Substitutions in a nanobody against Heyndrickxia ADP-ribose pyrophosphatase

An isoleucine on a surface strand offers its branched, nonpolar side chain at the middle of this site on Heyndrickxia ADP-ribose pyrophosphatase. Nearby runs a helix in which another isoleucine lies among charged residues. All structures and effects on binding described here are computed rather than measured, and may be mistaken.

Target sequence: MLYHNLAVVVMVKNNDGKILLVDHPYRGWEFPGGYVNRGETIKEAAIREVEEETGIHIIISKFLGIEQDVEKMTCIIILEGATVSGELIHSDEHKGVEYFSVDEALNKMEIQKYKERLKHCVMEENIPFVL

Starting nanobody, numbered sequentially along the chain: QVQLQESGGGLVQPGGSLRLSCAASGFTNNNEVESWVRQAPGEGREWVSSIYDGFPRIYYADSVKGRFTIARDNVKNTLYLLMDSLKSDDTAVYYCARVDVNPGGNVHHYWGQGTQVTVSS

Predicted starting complex, target first:
């Protein structure tokens, strides 16, 4: 019996319009996120993952789109979040956590799929997207 | 008219306790998250604690963990901050804050007027 995992990633924006990224050891700079655990909603998982990885407390403001990684059998929900409170922390899981402008984020991200994700997320005419 | 009104501040000795209240009125949307934020004289605002609506997520700043407790009474539409083991550096004006999101995805921030907490011997 074959099922897709459910994951969520969040384009977190602060009041200056900068994007919060985390520096993954293998993938480089990316949106914070992770799997949706048993017994939690997509919204709960998004808020939890952002806090765990960055120390930042967010609310979810928009649904941005869906991506599917068929090889990893994963459906990825992409949300926009707004910062509420918290302070940036360093986690054991990531090498860095930082705010970037959109242009800086595009330059920092190494994986082309993640760059395309960000481009879709910031273009109102493309939201919501299915990729 | 939307309004957040803090109360319960005052003068207390080190090691003492206070309970702050924040009554909310006039809101037509459900809140997403409510917070306490404090400001000491001559300093910027410092986040203290947040509580999310609809699930059991509560966060505290490291400086208050184990001493402060945030709670909400949904019937009275009132947010609380129970402060124990108060120290002189907890002296500040304490504000309650609320964040809502409308159906269009617009984020709105609301603040109360503040209540003074003074911890001195």
């Amino acid at each position: 019996m074959l099922y897709h995992n459910l994951a969520v990633v969040v384009m977190v924006k602060n009041n200056d319009g900068k994007i919060l990224l985390v520096d993954h050891p293998y993938r480089g700079w990316e949106f914070p996120g992770g799997y949706v655990n048993r017994g939690e909603t997509i919204k709960e998982a998004a808020i939890r993952e952002v806090e765990e990885e960055t120390g930042i407390h967010i609310i979810i403001s928009k649904f941005l789109g869906i991506e599917q990684d068929v090889e990893k059998m994963t459906c990825i929900i992409i949300l926009e979040g707004a910062t509420v409170s918290g302070e940036l922390i360093h986690s054991d899981e990531h090498k860095g956590v930082e705010y970037f402008s959109v242009d800086e984020a595009l330059n920092k991200m190494e994986i082309q799929k993640y760059k395309e994700r960000l481009k879709h997320c910031v273009m109102e005419e493309n939201i919501p997207f299915v990729l | 008219q939307v309004q957040l009104q803090e109360s319960g501040g005052g003068l207390v000795q080190p090691g003492g306790s206070l309970r702050l209240s924040c009554a909310a009125s006039g809101f037509t949307n459900n809140n997403e998250v409510e917070s306490w934020v404090r400001q000491a004289p001559g300093e910027g605002r410092e986040w203290v604690s947040s509580i999310y609506d609809g699930f059991p997520r509560i966060y505290y700043a490291d400086s208050v963990k184990g001493r402060f407790t945030i709670a909400r009474d949904n019937v009275k539409n009132t947010l609380y901050l129970l402060m124990d083991s108060l120290k002189s550096d907890d002296t500040a004006v304490y504000y309650c804050a609320r964040v809502d999101v409308n159906p269009g995805g617009n984020v709105h921030h609301y603040w109360g007027q503040g209540t003074q907490v003074t911890v001195s011997s």

The strand isoleucine is target I59, and the nanobody approaches it with CDR1 and CDR3. CDR2 covers the helix around target I47, while framework W47 rests against target H57 and S85. Each variant makes one substitution in the incumbent, the best design so far, and is compared with it.

V107→G removes a CDR3 side chain that lies against target I59. The variant is expected to be a weaker binder, and the starting design remains the incumbent. No reliable bound arrangement emerges, so its contacts cannot be read. Glycine may both give up nonpolar surface and leave the loop too flexible.

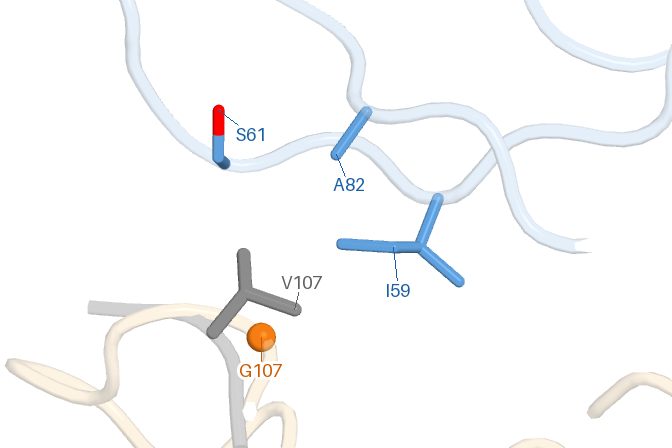
V107→G overlaid on the incumbent's pose near target I59, S61 and A82, with the old side chain in gray, the new residue in orange and the target's residues in blue. Throughout, dashed lines are the polar contacts of just the one model drawn; the discussion ignores those that don't recur across predictions.

Also in CDR3, G105→H puts a ring where glycine only grazes target S61 and K62. A weaker binder is expected, so glycine stays. This variant cannot be placed on the target with confidence either. The position may lack room for a side chain, or the loop may need backbone angles that glycine adopts most easily.

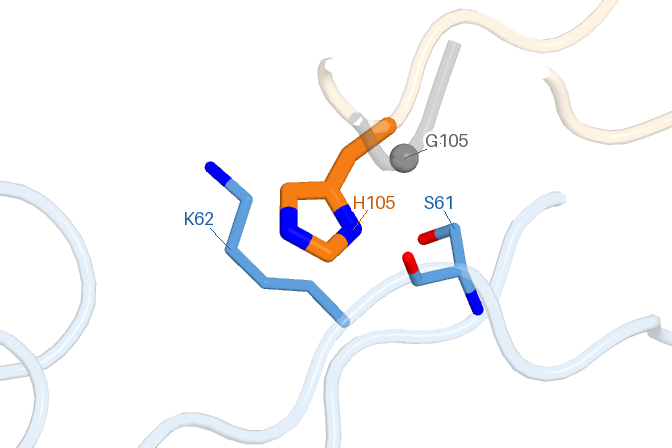
G105→H beside target S61 and K62.

F55→V shrinks a CDR2 residue that sits against E44 and I47 of the target helix. The result is expected to be a far stronger binder and becomes the incumbent. Valine keeps both contacts and adds target K43, while binder P56 now meets target E44. Binder W47 and S50 lose their hydrogen bonds to target S85, and binder V101 leaves target I59. A compact nonpolar side chain probably seats the loop on the helix well enough to outweigh those losses.

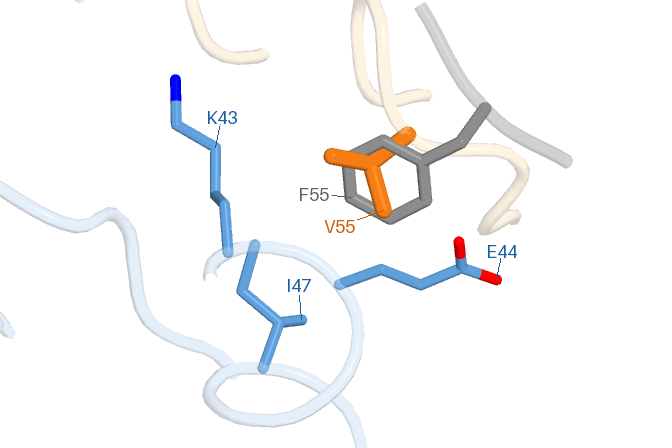
F55→V with K43, E44 and I47 of the target helix.

R57→I replaces a CDR2 arginine that lies against target R48, one positive charge close to another. This variant is expected to be a stronger binder, and the substitution is carried forward. Isoleucine contacts target E44 and I47, while binder V55 gives up its contact with I47. The likely benefit combines relief of charge repulsion with nonpolar cover for the helix, although the variant does not separate the two.

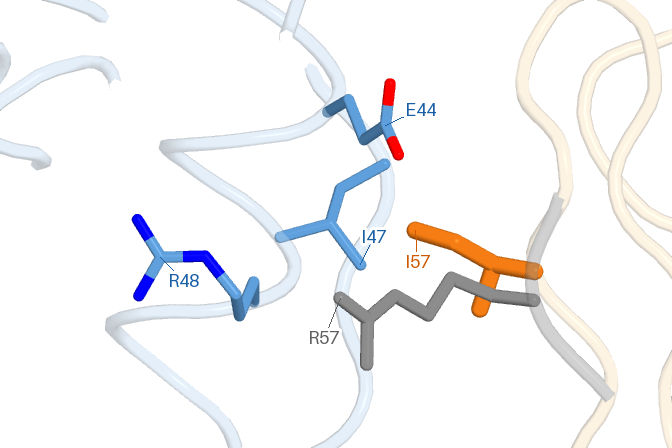
R57→I with target E44, I47 and R48.

In CDR1, E32→A trims a glutamate that forms a salt bridge with target K43 and leans on target I59. The expectation is a stronger binder, which takes over as the incumbent. Alanine hardly reaches I59, but binder N31 now lies against that residue and hydrogen bonds to the backbone of target I60. Binder V101 regains I59 as binder V107 loses it. The smaller residue seems to let its neighbor settle onto the strand, an arrangement apparently worth more than the salt bridge.

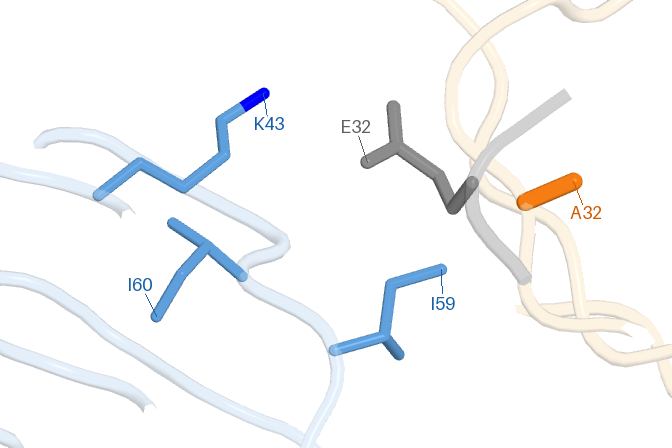
E32→A with target K43, I59 and I60.

P56→Y exchanges the CDR2 proline resting on target E44 for a large aromatic residue. It is expected to give a weaker binder and is set aside. Despite its size, tyrosine only brushes E44. Proline restricts the backbone and may hold this turn in a shape that fits the helix.

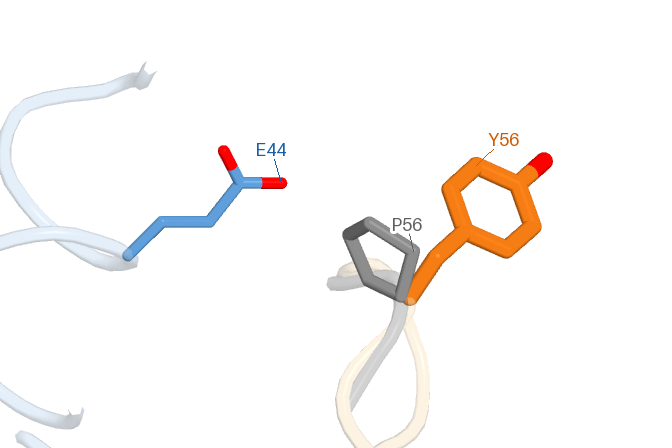
P56→Y next to target E44.

H109→T alters a CDR3 histidine in marginal contact with target N15 and T83. Predicted binding is about the same, and the incumbent stands. Threonine makes no lasting contact with the target, which suggests that the histidine's glancing contacts contribute little.

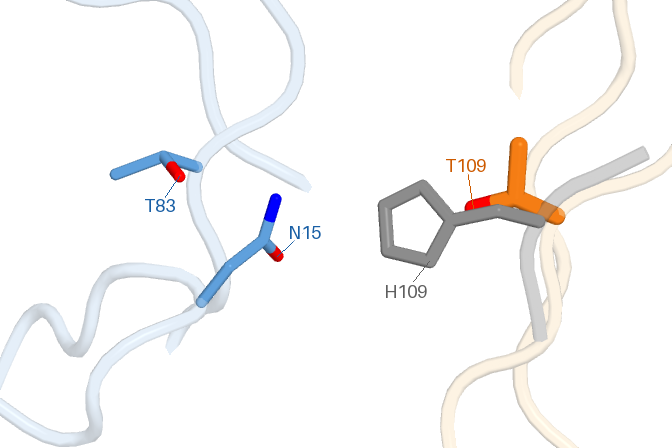
H109→T with target N15 and T83.

Y59→D puts a short acid in place of a CDR2 tyrosine that spans target I47, E51 and H57. The variant is expected to be a weaker binder and is not kept. Aspartate hydrogen bonds to H57 but brings its negative charge close to E51, and binder Y52 no longer packs against target I58. The new bond probably cannot repay both the repulsion and the loss of a ring that bridges helix and strand.

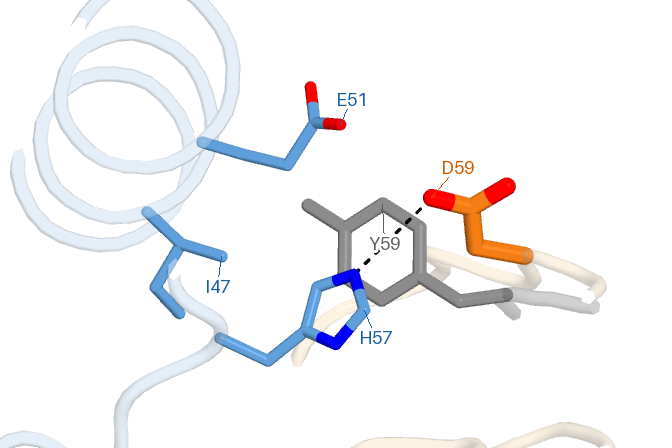
Y59→D among target I47, E51 and H57.

G105→E introduces an acid at the CDR3 glycine that skims target S61 and K62. A far weaker binder is expected, leaving the incumbent in place. The complex has no dependable predicted geometry, so contacts cannot explain the size of the drop. Although glutamate could in principle pair with K62, this result and the histidine variant together suggest a need for glycine's small size or backbone freedom.

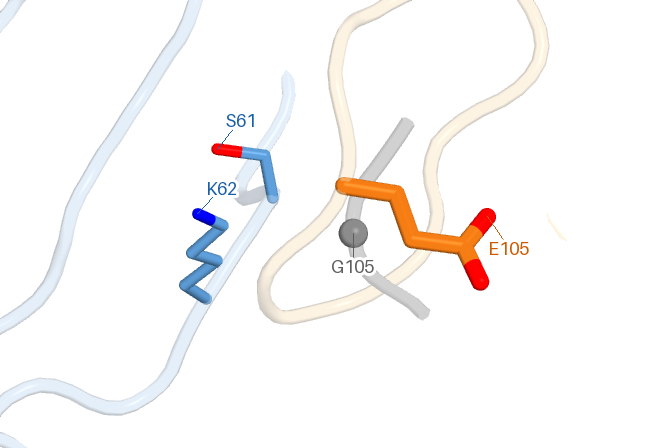
G105→E overlaid on the incumbent's pose, with target S61 and K62.

G54→D introduces an acid at a CDR2 glycine that has no consistent contact with the target. This variant is expected to be a stronger binder and becomes the incumbent. Aspartate forms a salt bridge with target K43, the lysine that was paired with binder E32 before that residue became alanine. The gain plausibly comes from restoring a charge partner for K43 from a position that leaves CDR1 free to lie on the strand.

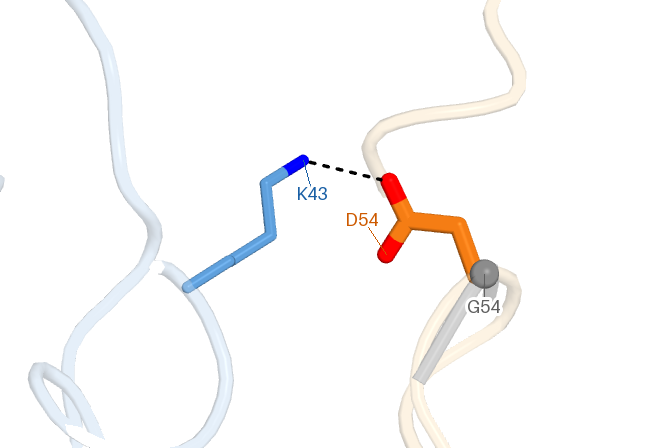
G54→D beside target K43.

N30→D turns an amide into an acid at a CDR1 position with no steady partner on the target. The variant is expected to be neither a stronger nor a weaker binder, and asparagine is retained. Aspartate also stays clear of the target, so its charge presumably has nothing close enough to attract or repel.

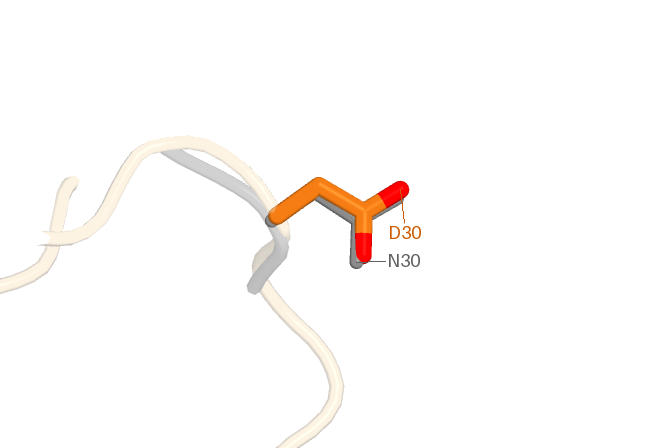
N30→D, with no target residue near enough to be drawn.

P103→G swaps a rigid residue for a flexible one at a CDR3 position that does not regularly meet the target. Expected binding is essentially unchanged, as is the incumbent. Glycine makes no persistent contact either, and the loop appears not to depend on proline's stiffness at this point.

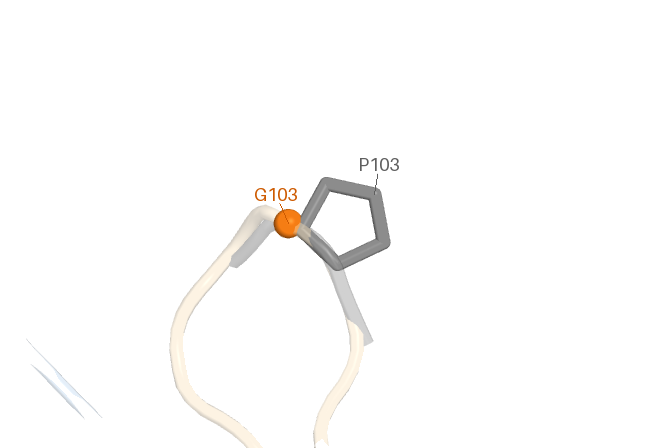
P103→G, with no target residue within drawing range.

V55→D places a carboxylate where the CDR2 valine lies against target K43 and E44. The outcome is expected to be a far weaker binder, so valine stays. Aspartate loses that packing and sits near the like charge of E44, without forming a salt bridge to K43. Repulsion and lost nonpolar contact are the likely causes. The contrast with the neighboring binder D54 suggests how exactly an acid must be positioned on a helix bearing both charges.

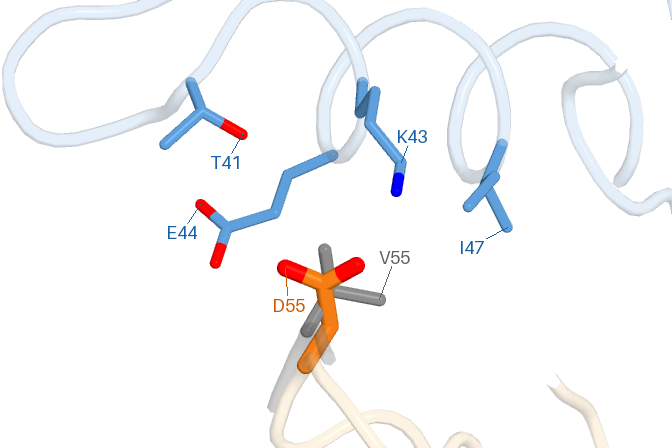
V55→D with target T41, K43, E44 and I47.

N31→F replaces the CDR1 asparagine that contacts target I59 and hydrogen bonds to the backbone of target I60. This is expected to be a weaker binder, and the incumbent holds. Phenylalanine makes only faint contact with target K43 and I59, and the hydrogen bond is gone. A nonpolar ring might seem suited to an isoleucine, but it has no polar group for the backbone and is probably too bulky to fit.

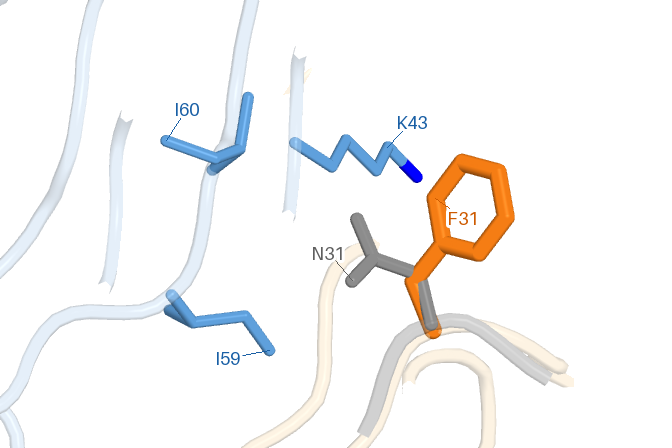
N31→F with target K43, I59 and I60.

In CDR3, V101→Y enlarges a residue nestled against target I59 and S61. The prediction is for a weaker binder, and the substitution is dropped. Tyrosine keeps the contact with S61 but loses I59. Valine branches close to the backbone, which likely puts its methyl groups where the longer aromatic side chain cannot pack.

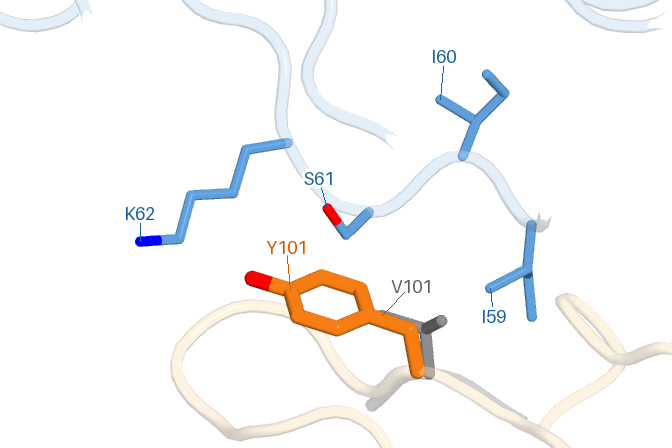
V101→Y along target I59, I60, S61 and K62.

Y52→R changes a CDR2 tyrosine that lies against target I47 and I58 and hydrogen bonds to the I58 backbone. The variant is expected to be a far weaker binder and does not displace the incumbent. Arginine preserves the hydrogen bond and the I47 contact but loses the packing against I58. Elsewhere, binder P56 leaves target E44, and binder I57 and Y59 both leave target I47. The tyrosine ring thus seems to organize much of CDR2 in a way that a flexible, charged chain cannot.

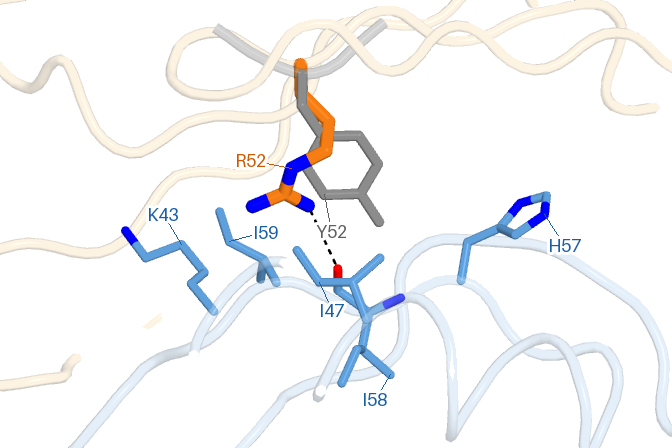
Y52→R with target K43, I47, H57, I58 and I59.

The best design of the series carries E32→A, G54→D, F55→V and R57→I. It is expected to be a far stronger binder than the starting nanobody, and its interface is predicted with confidence.

Final sequence: QVQLQESGGGLVQPGGSLRLSCAASGFTNNNAVESWVRQAPGEGREWVSSIYDDVPIIYYADSVKGRFTIARDNVKNTLYLLMDSLKSDDTAVYYCARVDVNPGGNVHHYWGQGTQVTVSS

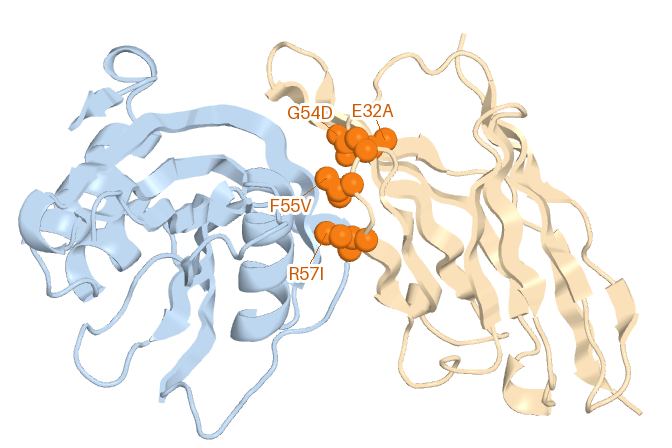
The whole final complex, with the target in pale blue, the binder in pale orange and the side chains that differ from the start as orange spheres.

On the target helix, the predictions favor close nonpolar packing with a well-placed charge. Binder Y52 and Y59 supply aromatic rings that link target I47 to the strand at I58 and H57. Binder V55, P56 and I57 supply modest aliphatic side chains across target K43, E44 and I47, and an acid at binder position 54 pairs with K43.

Along the strands, the predictions favor hydrogen bonds from binder Y52 and N31 to the backbone of target I58 and I60, respectively, with a small residue at binder position 32. Binder valines 33, 99, 101 and 107 cover the patch formed by target I59, S61, A82 and V84. Binder W47 lies against target H57 and S85 and again hydrogen bonds to S85 in the final model, although no variant tests it, V33 or V99.

The predictions disfavor like charges facing target E44, R48 or E51, bulky aromatics at binder positions 31, 55, 56 and 101, and charged replacements for binder Y52 or Y59. They also argue against adding a side chain at binder G105 or removing the one at V107. The substitutions tried at the peripheral binder positions 30, 103 and 109 make little predicted difference.